# Designing a nanobody against a putative DNA binding protein from Clostridiaceae

Target sequence: MKQNNKLKLLRTSNNITQKYLANMLHMSISCYSRKELGLRNFTIKEAGEIASFFNTTIEKIFLE

Starting nanobody (VHH, 118 residues): EVQLVESGGGVVQPGGSLRLSCAASGFSVKKYTMAWYRQAAGIERELIASINPSGKKHYVDSVKGRFTISRDNSENTMYLQMNSLRAEDTGLYYCARPNTPPVSALYWGQGTLVTVSS

Here is the predicted structure of the unmutated complex.
Amino acid sequence: MKQNNKLKLLRTSNNITQKYLANMLHMSISCYSRKELGLRNFTIKEAGEIASFFNTTIEKIFLE
Amino acid sequence: EVQLVESGGGVVQPGGSLRLSCAASGFSVKKYTMAWYRQAAGIERELIASINPSGKKHYVDSVKGRFTISRDNSENTMYLQMNSLRAEDTGLYYCARPNTPPVSALYWGQGTLVTVSS
Repeated sequence: MKQNNKLKLLRTSNNITQKYLANMLHMSISCYSRKELGLRNFTIKEAGEIASFFNTTIEKIFLE
Repeated sequence: EVQLVESGGGVVQPGGSLRLSCAASGFSVKKYTMAWYRQAAGIERELIASINPSGKKHYVDSVKGRFTISRDNSENTMYLQMNSLRAEDTGLYYCARPNTPPVSALYWGQGTLVTVSS
């Protein structure tokens, strides 16, 4: 999976730390960072939680 | 037009409680993720609590168990109940509607000051 640039933009434009989202997803900051960089994939559940937080769909963040 | 107005800040002793309010206009708080941010002196504004449209809440570790975010859809108002306040909780508290697709703008209130001092 390519680097999740749209997620990174949404996070940074809202002044949200990787730490905050890692905590929300119950993972370490380093684990979150690797997934945001595209070195590992988010699970469907994790992607769903991110989409719900941003009030949008998994497709709009991760696939478009 | 979207507006967010915070209130309820003040001076309180350590261990005390405050309830912050965020009156929203121009949109329904029920339909958006809403958040509280905090800015302490010398530190960038940080997200500390959020509530999404389904009512799911998230907190940073430093406030978890002490602060509760909530909303009253009939009053179009978001709240932050702050208990067991500590000196490090001192700062300017902002309510916000995060930038979310298809909405392209982050909206902030003007902030309400919370001072925790003995």

The site on this putative DNA binding protein spans two stretches of helix and loop, Leu9 to Met24 and Glu49 to Thr56. At the start, the binder's framework meets target Asn14, Asn15, Ile16, Tyr20 and Asn23. CDR1 and CDR2 gather around target Phe53, with CDR2 also reaching target Tyr20, Met24 and Glu49, while CDR3 lies against target Leu10, Ser13, Asn14, Asn55 and Thr56.

All structures and outcomes here are computed predictions rather than measurements, and real binding may differ. Numbering is sequential along each chain, not by an antibody scheme, and residues belong to the binder unless marked as the target's. Each variant is built on and compared with the working design, the best one up to that point.

## CDR2 at target Tyr20 and Met24

Ser50Val with His58Lys underperforms the starting design in silico. Ser50 hydrogen-bonds to target Tyr20 and rests against target Phe53, while His58 lies on target Tyr20 and Met24. The variant cannot be placed reliably on the target, so its contacts are unknown, and the effects of the two replacements cannot be separated.

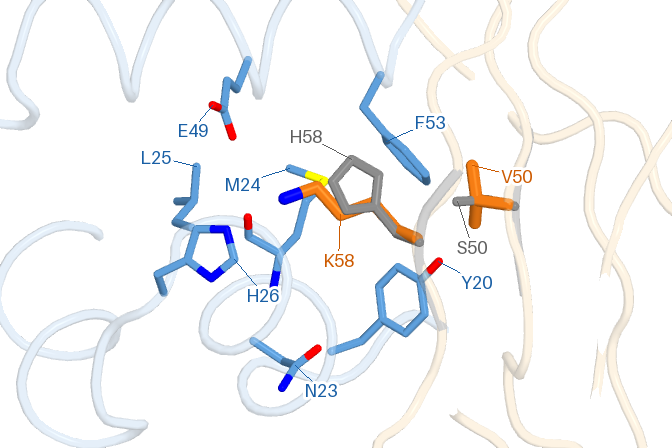
Ser50Val and His58Lys laid onto the earlier design's pose near target Tyr20, Met24 and Phe53, with old side chains gray, new ones orange and target residues blue. Here and below, any dashes link polar atoms that lie close in one sampled model; some don't hold up in repeat predictions, and the text doesn't count them.

His58Arg alone is a poorer predicted binder, again without a dependable pose. Both variants put a long, positively charged side chain where the histidine ring meets target Tyr20 and Met24, which suggests that this largely nonpolar patch is a poor home for one. His58 stays.

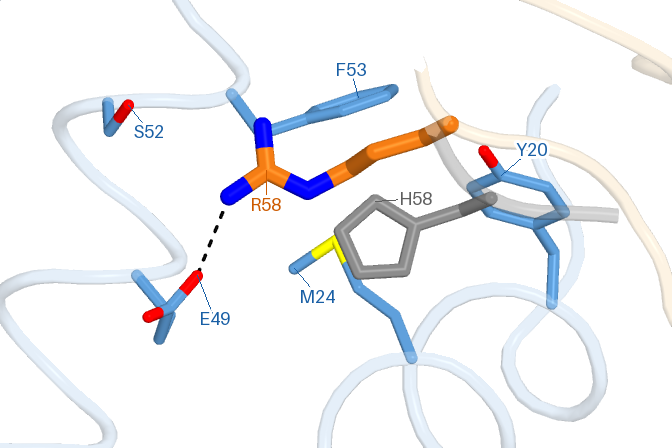
His58Arg beside target Tyr20, Met24 and Phe53.

## The loops around target Asn14, Glu49 and Phe53

Pro98Ser is predicted to be neutral and is not kept. Proline only grazes target Asn14, and serine brushes target Asn14 and Phe53, so neither appears to contribute much. The hydrogen bond from Asp61 to target Asn23 disappears at no evident cost.

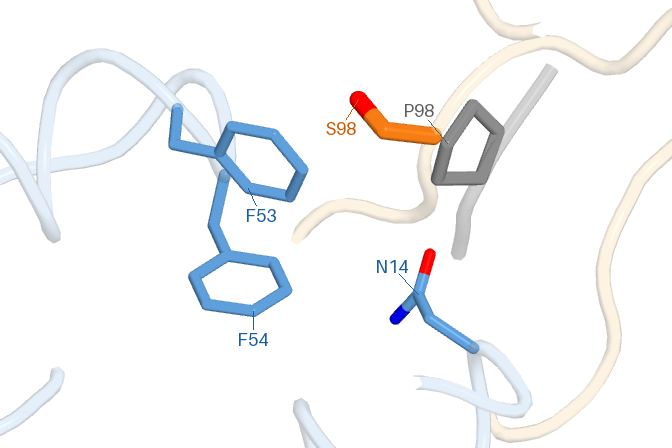
Pro98Ser near target Asn14, Phe53 and Phe54.

With Thr33Asn, predicted affinity is about the same. Asparagine preserves threonine's hydrogen bond to the backbone of target Phe53 but gives up the packing against that residue. His58 gains contact with target Phe53, which may compensate. The working design retains threonine.

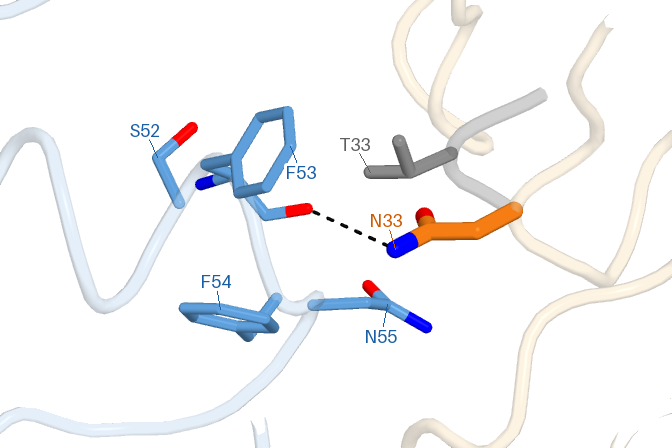
Thr33Asn alongside target Ser52, Phe53 and Asn55.

The variant combining Pro98Glu and Asn99Ser is a far poorer predicted binder. In the working design, Pro98 skims target Asn14, and Asn99 hydrogen-bonds to target Ser13 and, through its backbone, to target Asn14. No trustworthy pose emerges for the variant. A charge at position 98 could be costly to bury, but that is conjecture, and the serine may share responsibility.

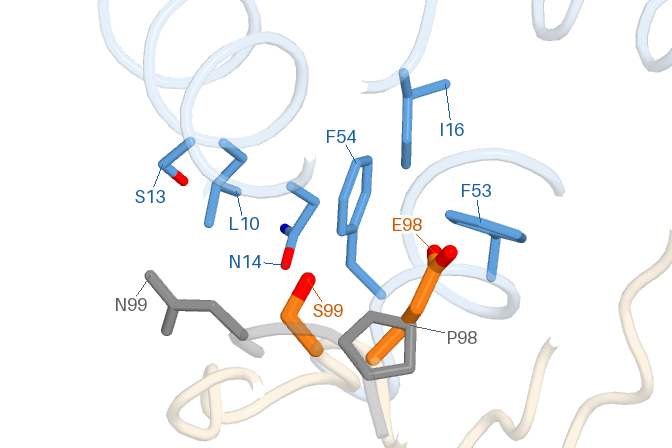
Pro98Glu and Asn99Ser laid onto the earlier design's pose, with target Ser13, Asn14, Phe53 and Phe54.

Asn99Leu performs on a par with the working design in silico and is set aside. Leucine loses the hydrogen bond to target Ser13 but keeps the backbone bond to target Asn14, while Leu106 slips off that same residue. The bond to target Ser13 therefore looks dispensable.

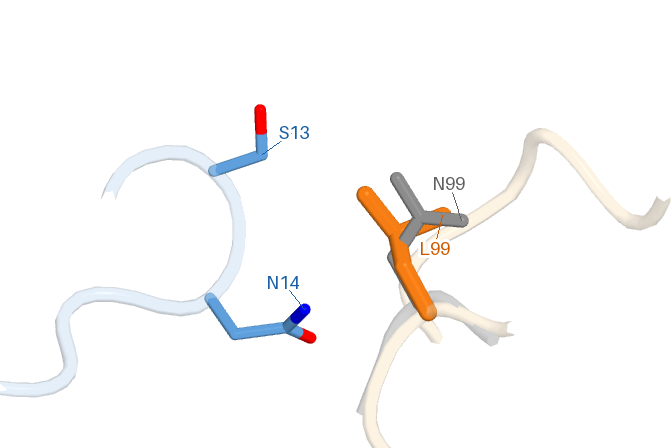
Asn99Leu next to target Ser13 and Asn14.

Lys56Asp leaves predicted affinity essentially unchanged. Lysine forms a salt bridge with target Glu49, whereas aspartate makes no lasting contact. Since even a charge reversal is tolerated, the bridge probably adds little, as is common when water competes for both charges. Lys56 remains.

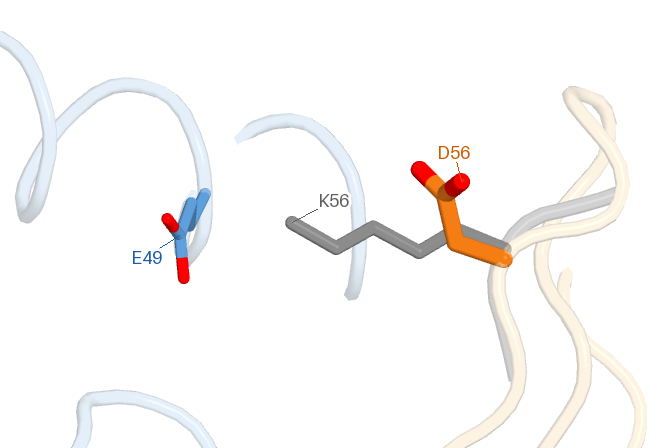
Lys56Asp and target Glu49.

The replacement Ser50Gly is predicted to be neutral and is not adopted. Removing the side chain removes the hydrogen bond to target Tyr20 and the packing against target Phe53, leaving a faint touch on the tyrosine. Arg45 also loses its backbone bond to target Asn15. His58 picks up contact with target Phe53, perhaps offsetting these losses.

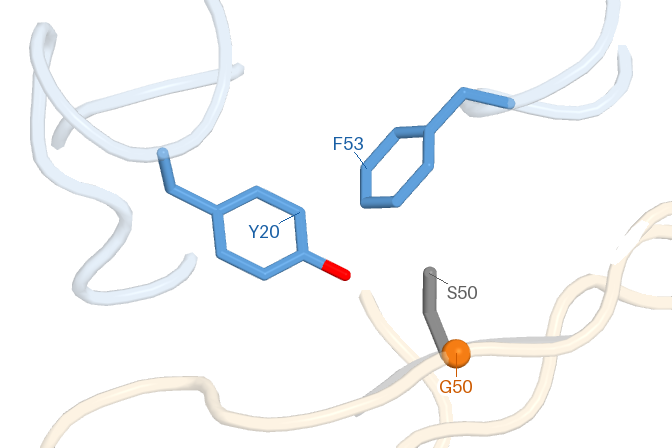
Ser50Gly with target Tyr20 and Phe53.

Thr33Phe is an equivalent predicted binder, so Thr33 stays. Phenylalanine leans on target Phe53 but has no hydroxyl to bond with its backbone. This mirrors Thr33Asn: in this background, either the packing or the hydrogen bond can apparently go without a clear penalty.

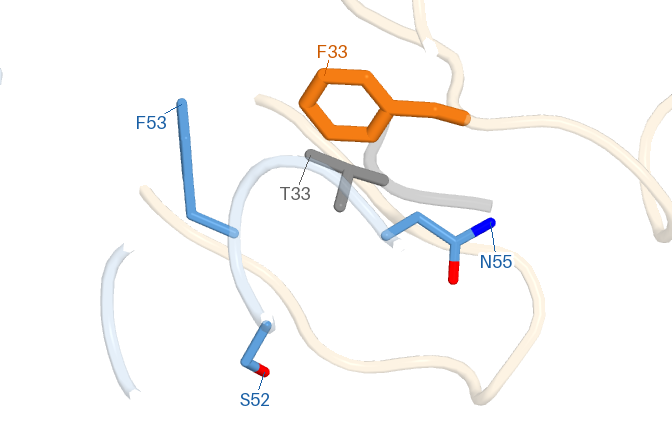
Thr33Phe near target Ser52, Phe53 and Asn55.

## CDR3 between target Leu10, Asn14 and Asn55

Thr100Asn outperforms the starting design in silico and becomes the working design. Threonine sits against target Asn55, whereas asparagine contacts target Leu10. CDR1 also engages more closely: Tyr32 settles on target Asn55, and Thr33 gains hydrogen bonds to the backbone of target Ser52 and, through its own backbone, to target Asn55. Asp61 loses its bond to target Asn23, and Pro101 leaves target Thr56. The predicted benefit may come more from this reseating of the loops than from the asparagine's own contact.

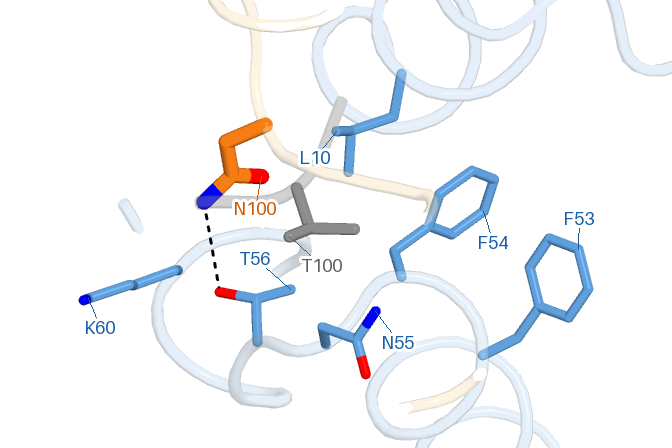
Thr100Asn among target Leu10, Phe54, Asn55 and Thr56.

Predicted affinity is higher with Asn99Gly and Leu106Pro together, and both are carried forward. In the working design, Asn99 holds the target only through a backbone hydrogen bond to target Asn14, which glycine preserves. Leu106 has no stable contact, while proline lightly touches target Asn14, and Ser50 regains its packing against target Phe53. Glycine allows more backbone angles and proline fewer, so a better loop shape is plausible, though this variant cannot divide the credit.

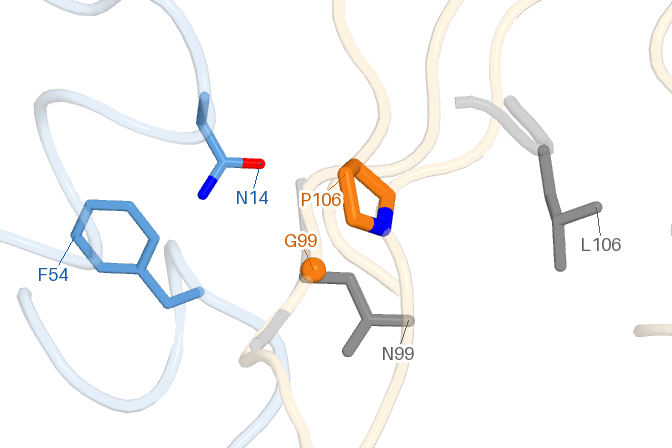
Asn99Gly and Leu106Pro with target Asn14 and Phe54.

Pro98Ile is predicted to be strongly beneficial and joins the working design. Proline here offers only a backbone hydrogen bond to target Asn55. Isoleucine keeps it and adds packing against target Phe53 and Phe54. Nearby, Asn100 shifts from target Leu10 to target Asn55, and Pro101 comes to rest on target Leu10 and Thr56. Covering the aromatic rings with a branched hydrophobic side chain is the likely source of the gain, something the small, polar serine tried earlier is ill equipped to do.

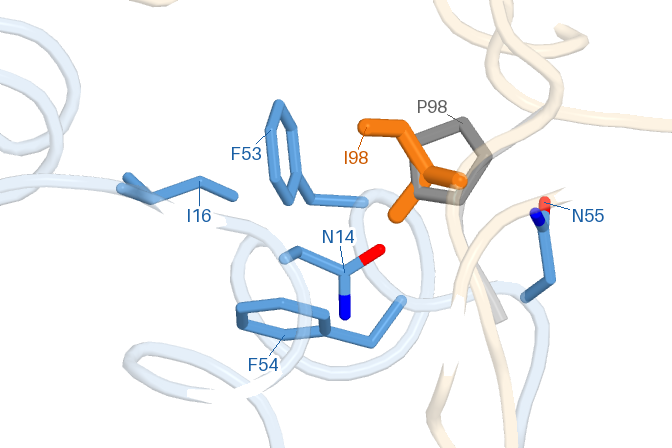
Pro98Ile with target Ile16, Phe53, Phe54 and Asn55.

Pairing Ile98Gln with Pro106Ser lowers predicted affinity, and the working design stands. Glutamine retains the backbone bond to target Asn55 and the contact with target Phe53, but not that with target Phe54. Pro106 by now lies against target Asn14, a contact serine lacks, and His58 also parts from target Asn23. Reduced nonpolar packing is a reasonable explanation, but either replacement could be responsible.

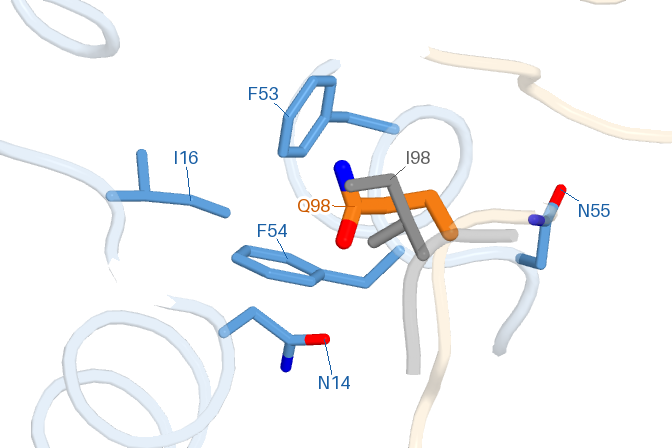
Ile98Gln near target Phe53, Phe54 and Asn55.

## Across the site, from target Met24 to Leu9 and Phe53

His58Thr with Ala105Lys matches the working design in silico and is not retained. Threonine keeps the backbone hydrogen bond to target Tyr20 and the packing on target Tyr20 and Met24. It gives up histidine's contact with target Asn23 and bond to the backbone of target Met24, and Ser50 loses touch with target Phe53. Ala105 only skims target Ser13 and Asn14, and lysine finds no steady partner. Position 58 thus seems to accept a compact, uncharged residue more readily than a long cation, although the backgrounds differ.

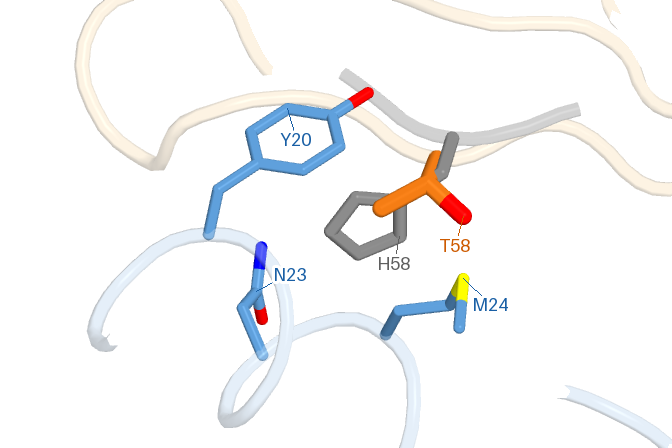
His58Thr beside target Tyr20, Asn23 and Met24.

Gly99Asn, which restores the original residue, is predicted to be deleterious. The backbone bond to target Asn14 survives, but the neighbours shift. Asn100 trades its packing on target Asn55 for hydrogen bonds to the backbone of target Phe54 and Asn55, Pro101 leaves target Thr56, and Ser50 leaves target Phe53. This single replacement shows that glycine matters in its own right here, probably by letting the loop pack closely. Gly99 stays.

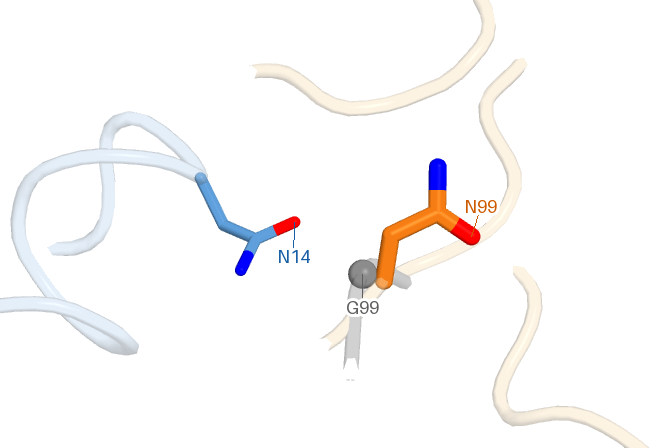
Gly99Asn next to target Asn14.

Met34Ile plus Ser104Pro makes no clear difference to predicted affinity, and neither is kept. Position 34 has no lasting target contact with either side chain. Proline at 104 maintains serine's backbone bond to target Asn14 and adds packing against target Leu9, Leu10 and Ser13. The contacts do not explain why this brings no gain.

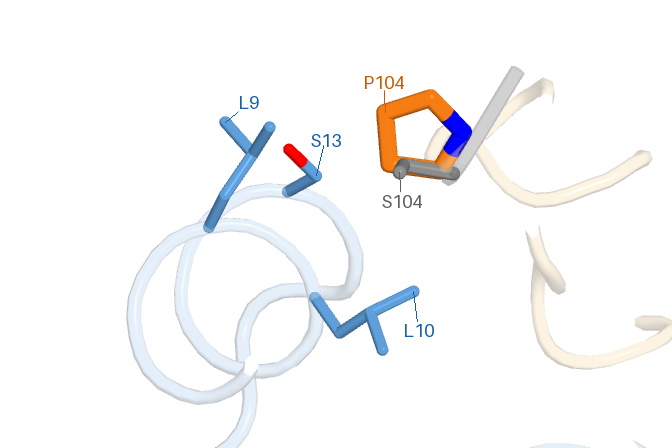
Ser104Pro with target Leu9, Leu10 and Ser13.

Combining Lys56Arg with Ser104Pro is predicted to be neutral, leaving the working design as it is. Arginine preserves the salt bridge to target Glu49, and proline again covers target Leu9, Leu10 and Ser13. The same result with two different partner replacements suggests that this extra packing is worth little overall.

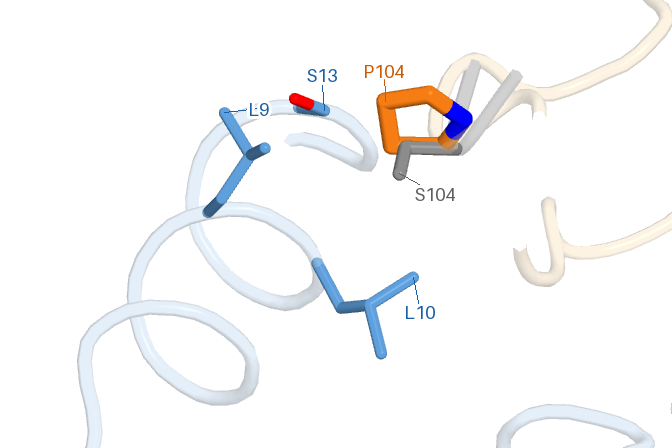
Ser104Pro alongside target Leu9, Leu10 and Ser13.

Thr33Tyr with Pro106Arg underperforms by a wide margin in silico. Tyrosine lies against target Ser52 and Phe53, but Thr33's hydrogen bonds to their backbone and to target Asn55 are gone. Arginine loses proline's contact with target Asn14. Asn100 moves from target Asn55 to target Leu10 and bonds backbone to backbone with target Phe54, while Ser50 parts from target Phe53 and Pro101 from target Leu10. Bulk at 33 is not a sufficient explanation, since phenylalanine is tolerated in the starting design. The cost may lie in breaking the fuller hydrogen-bond network Thr33 has since acquired, in losing Pro106, or in both.

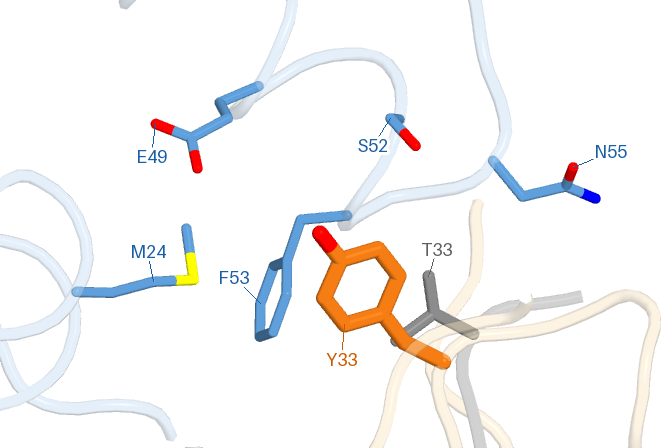
Thr33Tyr among target Glu49, Ser52, Phe53 and Asn55.

## The whole interface

The best design overall carries Pro98Ile, Asn99Gly, Thr100Asn and Leu106Pro, all in CDR3. It is a far better predicted binder than the starting nanobody, and its interface is modelled with confidence.

Final sequence: EVQLVESGGGVVQPGGSLRLSCAASGFSVKKYTMAWYRQAAGIERELIASINPSGKKHYVDSVKGRFTISRDNSENTMYLQMNSLRAEDTGLYYCARIGNPPVSAPYWGQGTLVTVSS

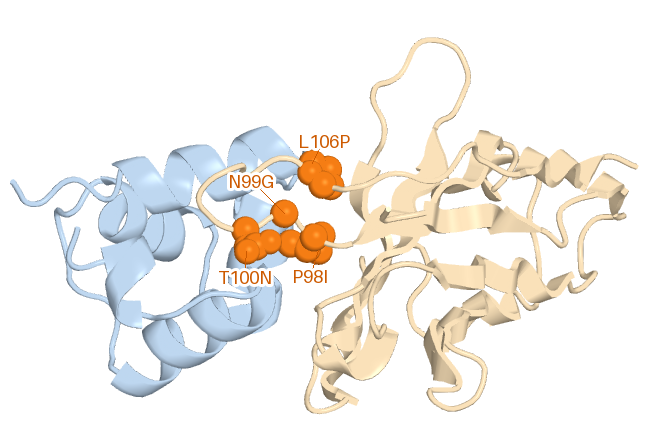
The final complex, with the target pale blue, the binder pale orange and the side chains that differ from the start as orange spheres.

Above all, the predictions favor a hydrophobic side chain at binder position 98, where isoleucine covers target Phe53 and Phe54. They favor glycine at 99, whose backbone bonds to target Asn14, and asparagine over threonine at 100, beside target Asn55. Pro101 then rests on target Leu10 and Thr56. Proline at 106, against target Asn14, belongs to the favored combination, though its contribution is never isolated.

Outside CDR3, the favored design keeps a small hydrogen-bonding residue, Thr33, at the backbone of target Ser52 and Phe53, with Tyr32 on target Asn55. Leu47, Ser50, His58 and Val60 surround target Tyr20, and Tyr37 meets target Asn14 and Asn15. The predictions are largely indifferent to the charge at 56, to removing the side chain at 50 and to extra packing from 104.

They disfavor a long positive side chain at 58 and a return to asparagine at 99. On the weaker evidence of paired replacements, they also argue against glutamate or glutamine at 98, serine or arginine at 106, and tyrosine at 33.